# Designing a minibinder against a Menderavirus swarming motility protein

The target is a swarming motility protein from Menderavirus, or possibly one domain of it. Its binding site is largely helical, with aromatic and aliphatic side chains, charged groups and some adjoining loop residues.

Target sequence: MPDLWGEEPITRFRDEYGFLSNFHLCPVEYRGKVFPSSENAYQWAKSKYIIALIDLTPDFIPEYQRLLDRYMLNCTPGESKRQMKEAILDPLFHEEKDAIMHDVVTAKFGQNPDLRKLLIDTGDAALIEGNEWGDKYWGQVDGVGKNRLGMILMNVRRIQR

The binder is an 85-residue minibinder that meets the site mainly through two helices.

Starting design: MDKSLFKLFEKFAKALADYLINKRDGGLSKSQILKELKIFIRLLRDELDKDESKELRKKMIKSVKEKMGDSDDDFDDDDFDDDDD

Co-folded model of the target and the binder:
Amino acid sequence: MPDLWGEEPITRFRDEYGFLSNFHLCPVEYRGKVFPSSENAYQWAKSKYIIALIDLTPDFIPEYQRLLDRYMLNCTPGESKRQMKEAILDPLFHEEKDAIMHDVVTAKFGQNPDLRKLLIDTGDAALIEGNEWGDKYWGQVDGVGKNRLGMILMNVRRIQR
Amino acid sequence: MDKSLFKLFEKFAKALADYLINKRDGGLSKSQILKELKIFIRLLRDELDKDESKELRKKMIKSVKEKMGDSDDDFDDDDFDDDDD
């Protein structure tokens, strides 16, 4: 690879660029809790939009929230994503999810100086979450998708220089 | 096994099931309700052992089937078991 230094796009968040993935294990303090990855933090924030938490009886809601918090603080990134994959959510979540992801990614790189240096060292390279699992919102499949995670990563890189 | 702790979580699972069934007028299918109950029971992995979790799942499937009417061809117990393997 003769020119990886910020001129060629980074299109896979693995190997030397695995630190760009939300699945990368690192401590992320977010809203007063320390998560084992940015994925756990994001899925925890998403869990606050579970529709049942709006209308269940007051006796149950605090216990359900406690169980969710404990799970998301202690599970793997993959488990956190699986837990939320088919959850029925307040539609408001979809209006909030970009801001939540931006805050979580900002926390990850702002709080972990070694990762912040790696992010800055990507220079001006386009950051694209290429994937095979069909995510065209956060990333791209075969060059198609909104790449909102990549856009957030590039914005955080610019701000934290 | 602490029988009062299991009964507490059974009470919570029933309250969740009743909430979701009432939400049925908002379009939730039996399959969606059972998936939400599975999601809740997964949170109990540090509270309930495998046998207790399986018992709670079976009780919740039965309760939902009784309250929503029976569509045997639409019911799939395997969805409850496969996600943990």

All structures and outcomes here are computed predictions, with no assay behind them. Each design is made from the running best, initially the starting design, and compared with it.

## 1. Lys35Arg

What happens when Lys35, in the binder's second helix, becomes arginine?

Predicted affinity is about the same, so lysine stays. Arginine keeps the salt bridge to target Glu86 but not the packing against it, and binder Glu47 loses its bridge to target Arg66. Either positive side chain appears adequate here.

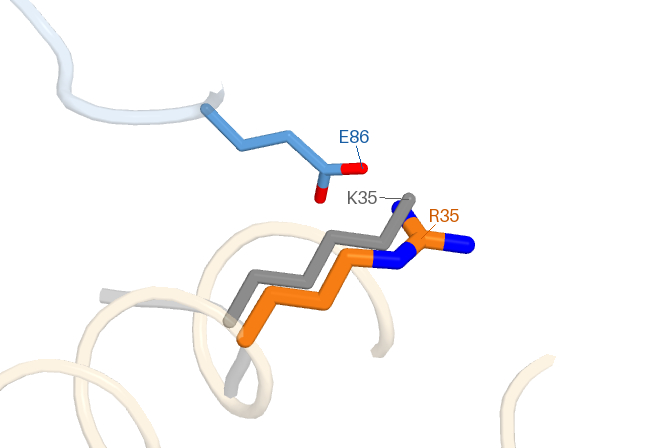
Lys35Arg beside target Glu86, with the old side chain gray, the new one orange and the target blue. Here and below, any dashes link polar atoms that lie close in one sampled model; the text counts only contacts that most of the models share.

## 2. Lys23Ser

How does the binder fare with Lys23Ser in its first helix?

It underperforms in silico, and the change is dropped. Lysine forms a salt bridge with target Asp55, whereas the short, neutral serine makes no lasting contact. Losing that charge pair is the likely cost, though binder Lys35 and Glu47 also give up contacts.

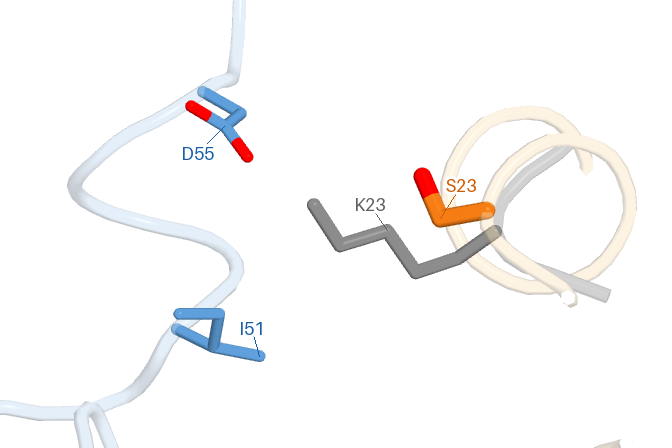
Lys23Ser with target Ile51 and Asp55.

## 3. Phe40Met

What does Phe40Met, an exchange of hydrophobic residues in the second helix, do?

It is predicted to destabilize the complex greatly, so phenylalanine stays. The ring rests against target Phe60, Tyr64 and Leu67, while the methionine design cannot be placed reliably. A flexible chain probably cannot replace a broad, rigid ring on this aromatic patch.

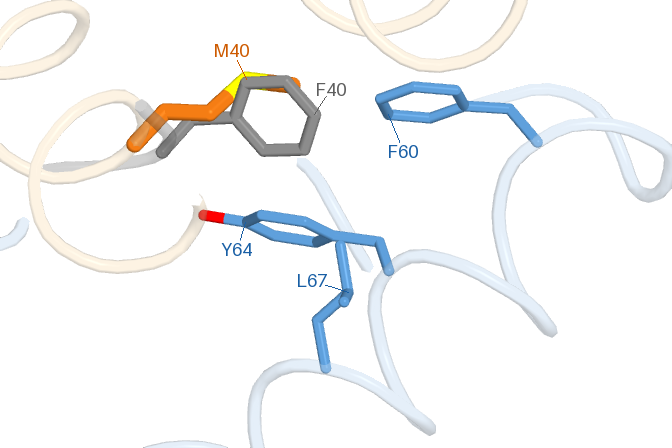
Phe40Met with target Phe60, Tyr64 and Leu67.

## 4. Glu36Asp

What follows from shortening an acid in the second helix with Glu36Asp?

Predicted affinity is far lower, and the change is discarded. Glutamate lies against target Ala87 and Ile88 and hydrogen bonds to the latter's backbone. With aspartate, no dependable binding arrangement emerges. Since the charge is unchanged, reach seems to matter.

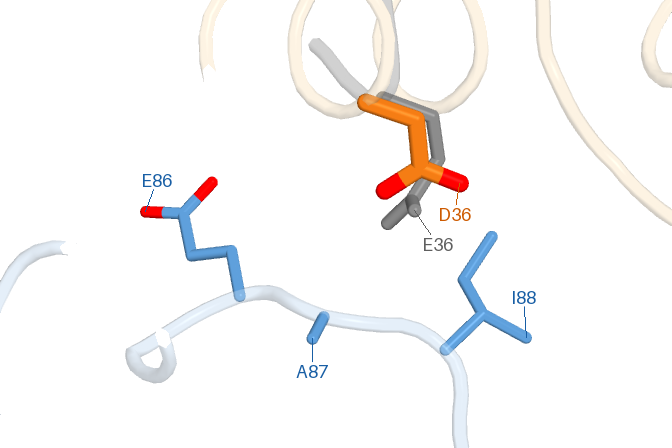
Glu36Asp with target Glu86, Ala87 and Ile88.

## 5. Ala15Val

How does the extra bulk of Ala15Val in the first helix affect the design?

It performs much like the running best in silico and is not kept. Alanine grazes target Leu56, and valine only brushes that residue and target Phe60, apparently burying little more surface. A new salt bridge between binder Asp85 and target Arg82 brings no evident gain.

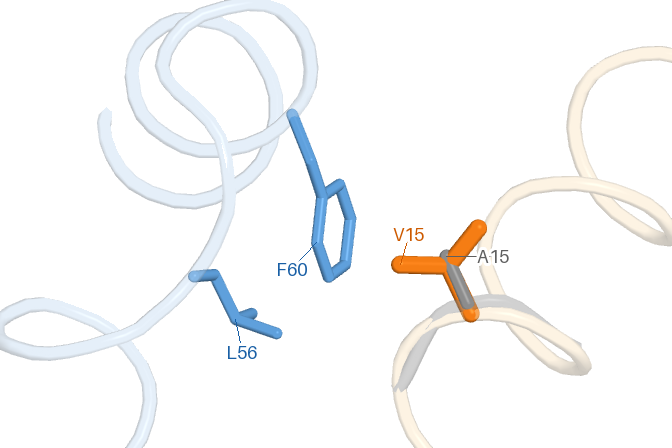
Ala15Val with target Leu56 and Phe60.

## 6. Asp84Trp

What is the effect of Asp84Trp in the binder's acidic tail?

Predicted affinity hardly moves, so aspartate remains. It has only glancing contact with target Arg82, and tryptophan finds no steady partner. This loop position probably lies too far toward the edge of the interface to matter much.

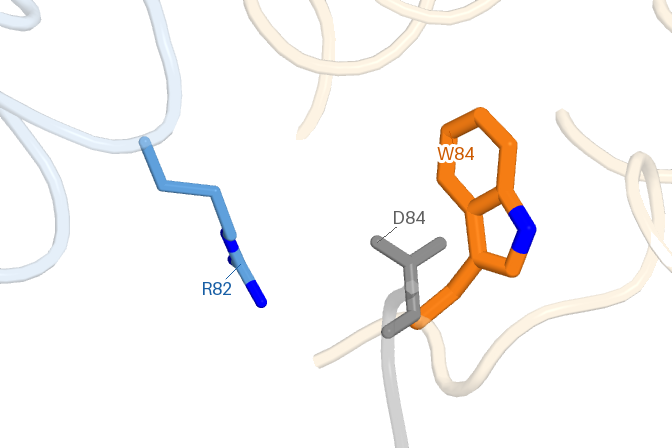
Asp84Trp with target Arg82.

## 7. Leu16Phe

What happens when Leu16Phe adds a ring to the first helix?

The design is expected to be a much weaker binder and is set aside. Leucine sits lightly against target Ala52, Leu56 and Phe60, while phenylalanine presses on target Ala52, Leu56 and Tyr64. Binder Ala15 gains packing with target Phe60, but binder Phe40 loses it, and binder Lys35 stops packing against target Glu86. The ring may win its own contacts by disturbing the fit around it.

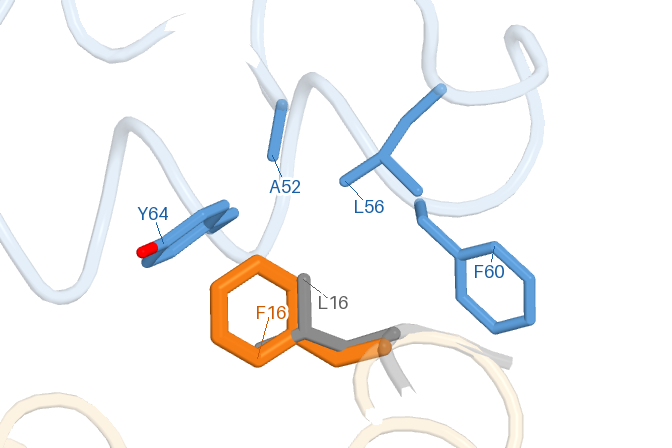
Leu16Phe with target Ala52, Leu56, Phe60 and Tyr64.

## 8. Glu36Tyr

How does the larger, aromatic side chain of Glu36Tyr fare?

It underperforms badly in silico, so glutamate stays. The design has no trustworthy placement on the target. Tyrosine can form hydrogen bonds, but its stiff ring probably cannot reproduce glutamate's approach to the backbone of target Ile88.

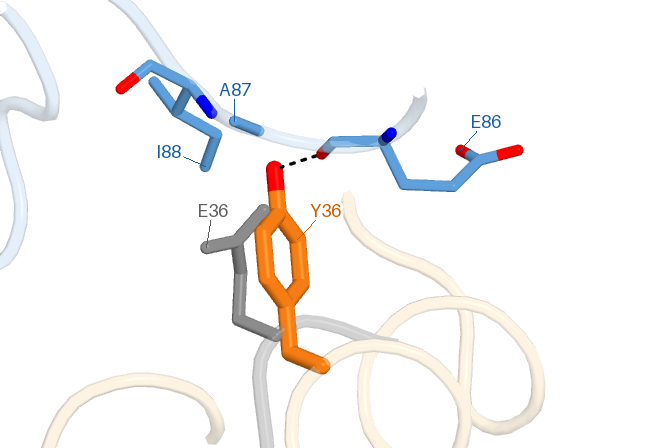
Glu36Tyr with target Glu86, Ala87 and Ile88.

## 9. Leu16Arg and Arg45Lys

What do Leu16Arg in the first helix and Arg45Lys in the second do together?

They are predicted to destabilize the complex severely, and neither is kept. The binder's position becomes uncertain, leaving only the old contacts as a guide. Leu16Arg puts a charge near hydrophobic target Ala52, Leu56 and Phe60. Arg45Lys alters a residue that lies against target Tyr71 and pairs with target Glu79. Either change, or both, could be responsible.

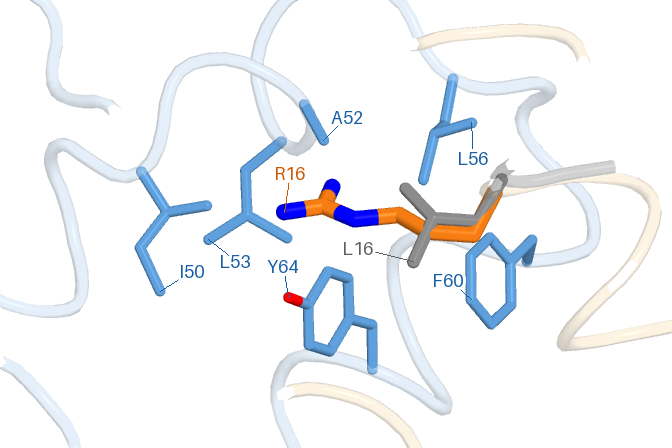
Leu16Arg laid onto the earlier design's pose, with target Ile50, Ala52, Leu53, Leu56, Phe60 and Tyr64.

## 10. Arg42Lys

What comes of Arg42Lys, which swaps basic residues in the second helix?

Predicted affinity is much lower, so arginine remains. Despite sitting near the like charge of target Arg82, it leans on target Tyr71 and hydrogen bonds to target Gln83. Lysine merely skims those partners, and binder Glu36 and Phe40 lose some packing while Ala15 gains some. Arginine's flat guanidinium group seems to supply something that charge alone does not.

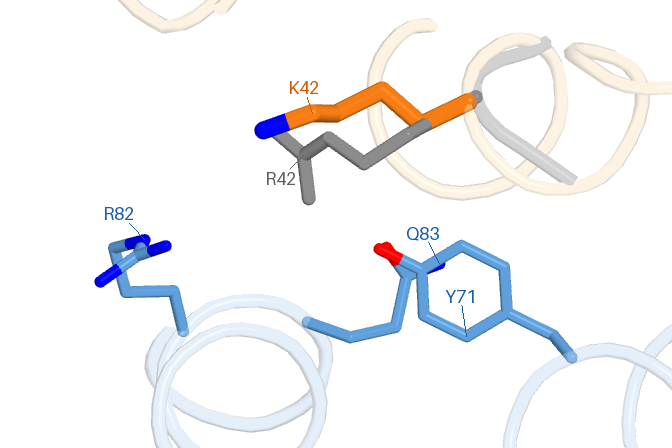
Arg42Lys with target Tyr71, Arg82 and Gln83.

## 11. Arg42Leu

What if Arg42Leu removes that charge altogether?

This design also underperforms by a wide margin in silico and is dropped. Leucine avoids the like charge of target Arg82, but it scarcely reaches target Tyr71 and Gln83, and its side chain cannot hydrogen bond. Arginine's contacts apparently outweigh any repulsion.

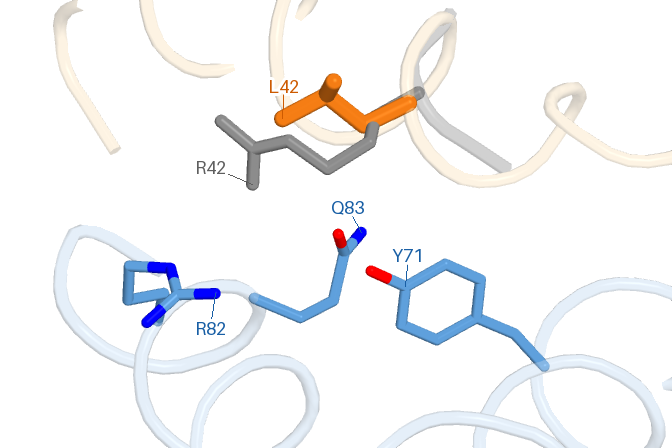
Arg42Leu with target Tyr71, Arg82 and Gln83.

## 12. Glu36Leu

How does the design respond to the nonpolar change Glu36Leu?

A far weaker binder is expected, and the running best stands. Again the complex has no reliable arrangement. Leucine could in principle pack against target Ile88, but its side chain cannot bond to the backbone there. Together with aspartate and tyrosine, it suggests that glutamate's length and polar tip are both needed.

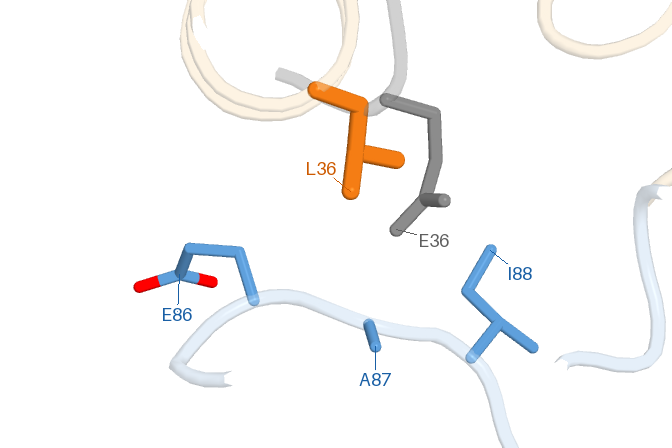
Glu36Leu with target Glu86, Ala87 and Ile88.

## 13. Tyr19Gln and Arg42Ile

What results from combining Tyr19Gln in the first helix with Arg42Ile?

Predicted affinity is sharply lower, and both changes are discarded. Tyrosine covers target Ile51, Ala52, Asp55 and Leu56, hydrogen bonding to Asp55 and the Ile51 backbone. Glutamine bonds to the target's Asp55 backbone and packs only against Leu56. Isoleucine retains contact with target Tyr71 but loses the bond to target Gln83. Earlier replacements make the loss of binder Arg42 a plausible cause, though this design does not separate the changes.

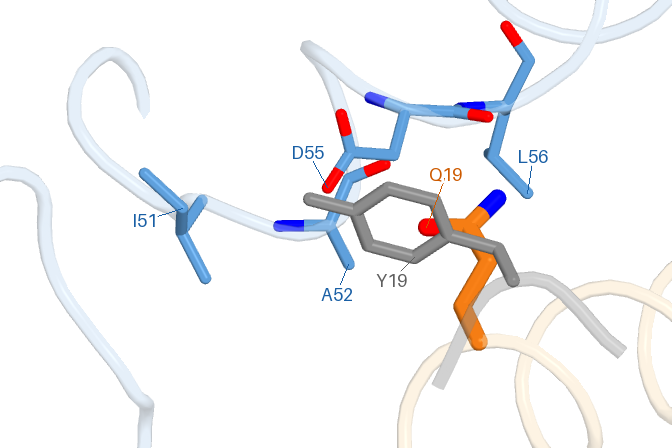
Tyr19Gln with target Ile51, Ala52, Asp55 and Leu56.

## 14. Leu8Lys

What happens when Leu8Lys places a positive charge early in the first helix?

The design outperforms the running best in silico and takes its place. Leucine makes no persistent target contact, whereas lysine lies along target Glu63 and forms a salt bridge with it. Binder Glu47 also gains packing against target Leu67. The new charge pair probably more than offsets lysine's closeness to positive target Arg66.

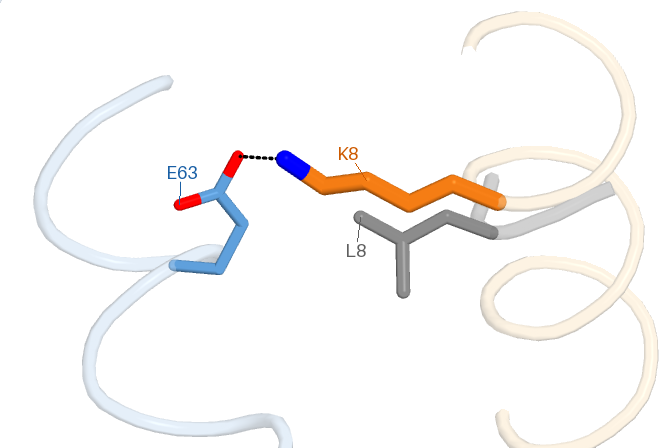
Leu8Lys with target Glu63.

## 15. Lys35Arg

With Leu8Lys carried forward, what does Lys35Arg do?

Predicted affinity is essentially unchanged, so lysine stays. Here it rests against target Glu86, and arginine trades that packing for a salt bridge. Binder Glu47 meanwhile loses its contact with target Leu67. These differences may cancel or simply be small.

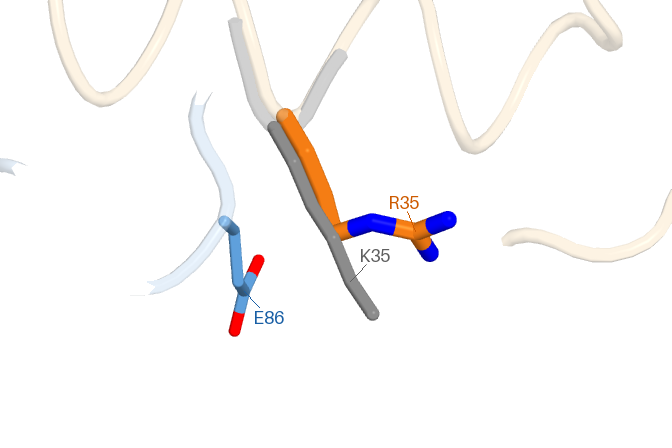
Lys35Arg with target Glu86.

## 16. Tyr19Ser and Glu47Asp

How does shortening a side chain on each helix, with Tyr19Ser and Glu47Asp, turn out?

The pair is predicted to stabilize the complex, and this design becomes the running best. Serine gives up tyrosine's broad coverage but touches target Leu56 and hydrogen bonds to the backbone of target Asp55. Aspartate keeps the salt bridge to target Arg70, losing glutamate's packing and its bridge to target Arg66.

Elsewhere, binder Leu16, Leu20 and Gln32 settle against target Leu56, Ala52 and Ile88 respectively, while binder Glu36 and Ile39 shed some packing. Smaller side chains may let the helices seat differently, but neither change can be credited alone.

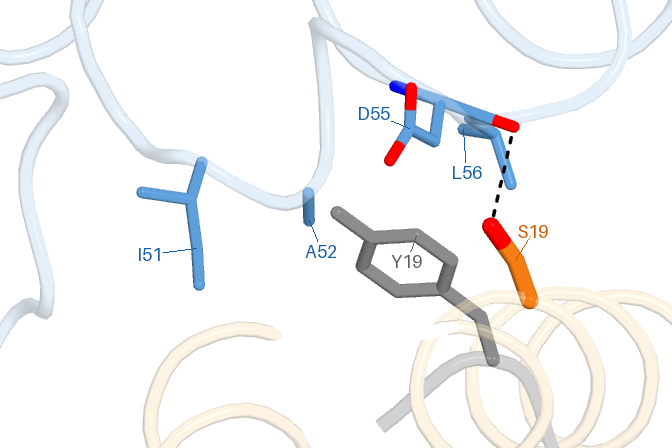
Tyr19Ser with target Ile51, Ala52, Asp55 and Leu56.

## 17. Asp18Gln and Lys35Arg

What is the effect of pairing Asp18Gln in the first helix with Lys35Arg?

The design is expected to bind about as well as the running best, and neither change is kept. Binder position 18 has no regular target partner in either form. Arginine turns lysine's faint contact with target Glu86 into packing and a salt bridge, which again seems to count for little.

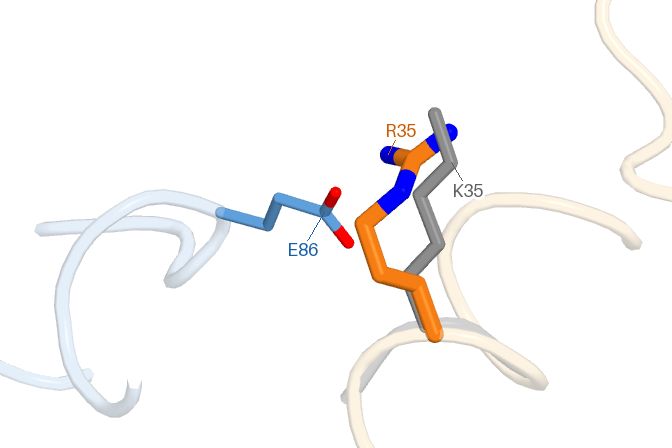
Lys35Arg with target Glu86.

## 18. Phe12Trp and Phe40Lys

What happens with Phe12Trp in the first helix and Phe40Lys in the second?

Predicted affinity is far lower, so both phenylalanines stay. Tryptophan keeps contact with target Leu56 and Tyr64 but loses Phe60 and Glu63. Lysine retains target Tyr64 but loses Leu67, and it brings a charge onto a hydrophobic patch. Binder Leu20 also parts from target Ala52. Disrupted central packing probably outweighs the contacts gained by binder Ser19 and Lys35, though each change's share is unknown.

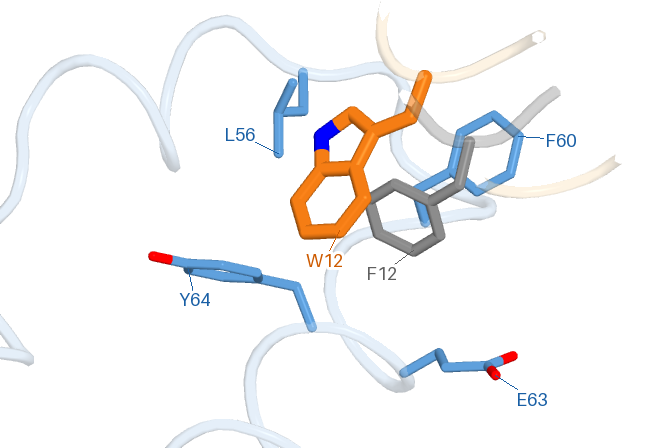
Phe12Trp with target Leu56, Phe60, Glu63 and Tyr64.

## What this target wants from a binder

The overall best is design 16, which carries Leu8Lys, Tyr19Ser and Glu47Asp. Its predicted affinity is far higher than the starting design's, and its interface is modelled with confidence.

Final design: MDKSLFKKFEKFAKALADSLINKRDGGLSKSQILKELKIFIRLLRDDLDKDESKELRKKMIKSVKEKMGDSDDDFDDDDFDDDDD

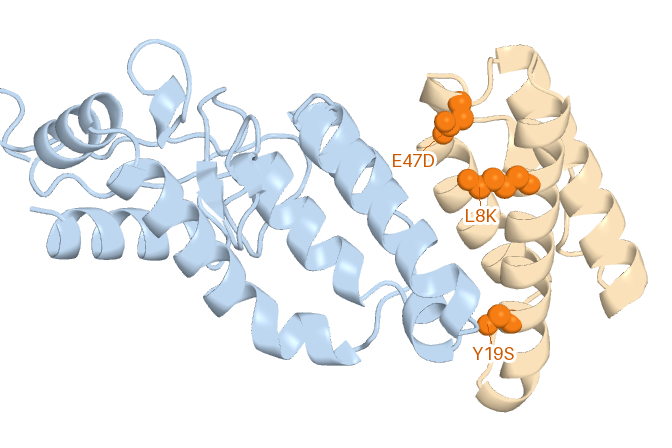
The final complex, with the target pale blue, the binder pale orange and side chains that differ from the start as orange spheres.

The predictions favor a closely fitted hydrophobic center. Binder Phe12, Leu16, Phe40, Leu43 and Leu44 together cover target Leu56, Phe60, Tyr64, Leu67, Leu68 and Tyr71. Single changes support leucine at position 16 and phenylalanine at 40. Position 12 is changed only in a pair, and the case for 43 and 44 rests on contacts alone.

Around that center, they favor polar side chains of particular reach and shape: binder Glu36 for the backbone of target Ile88, and binder Arg42 for target Tyr71 and Gln83. Lysines at binder positions 8 and 23 complement target Glu63 and Asp55, and binder Arg45 pairs with target Glu79. Serine at 19 and aspartate at 47 are favored in combination, meeting the target's Asp55 backbone and Arg70.

The predictions argue against replacing binder Glu36 or Arg42, even with residues of the same charge, and against removing the charge at 23, enlarging 16 or giving up the ring at 40. Charges in the hydrophobic center also look unfavorable, although that evidence comes from paired changes. The changes tried at binder positions 15, 18, 35 and 84 make little computed difference, even when they add a salt bridge.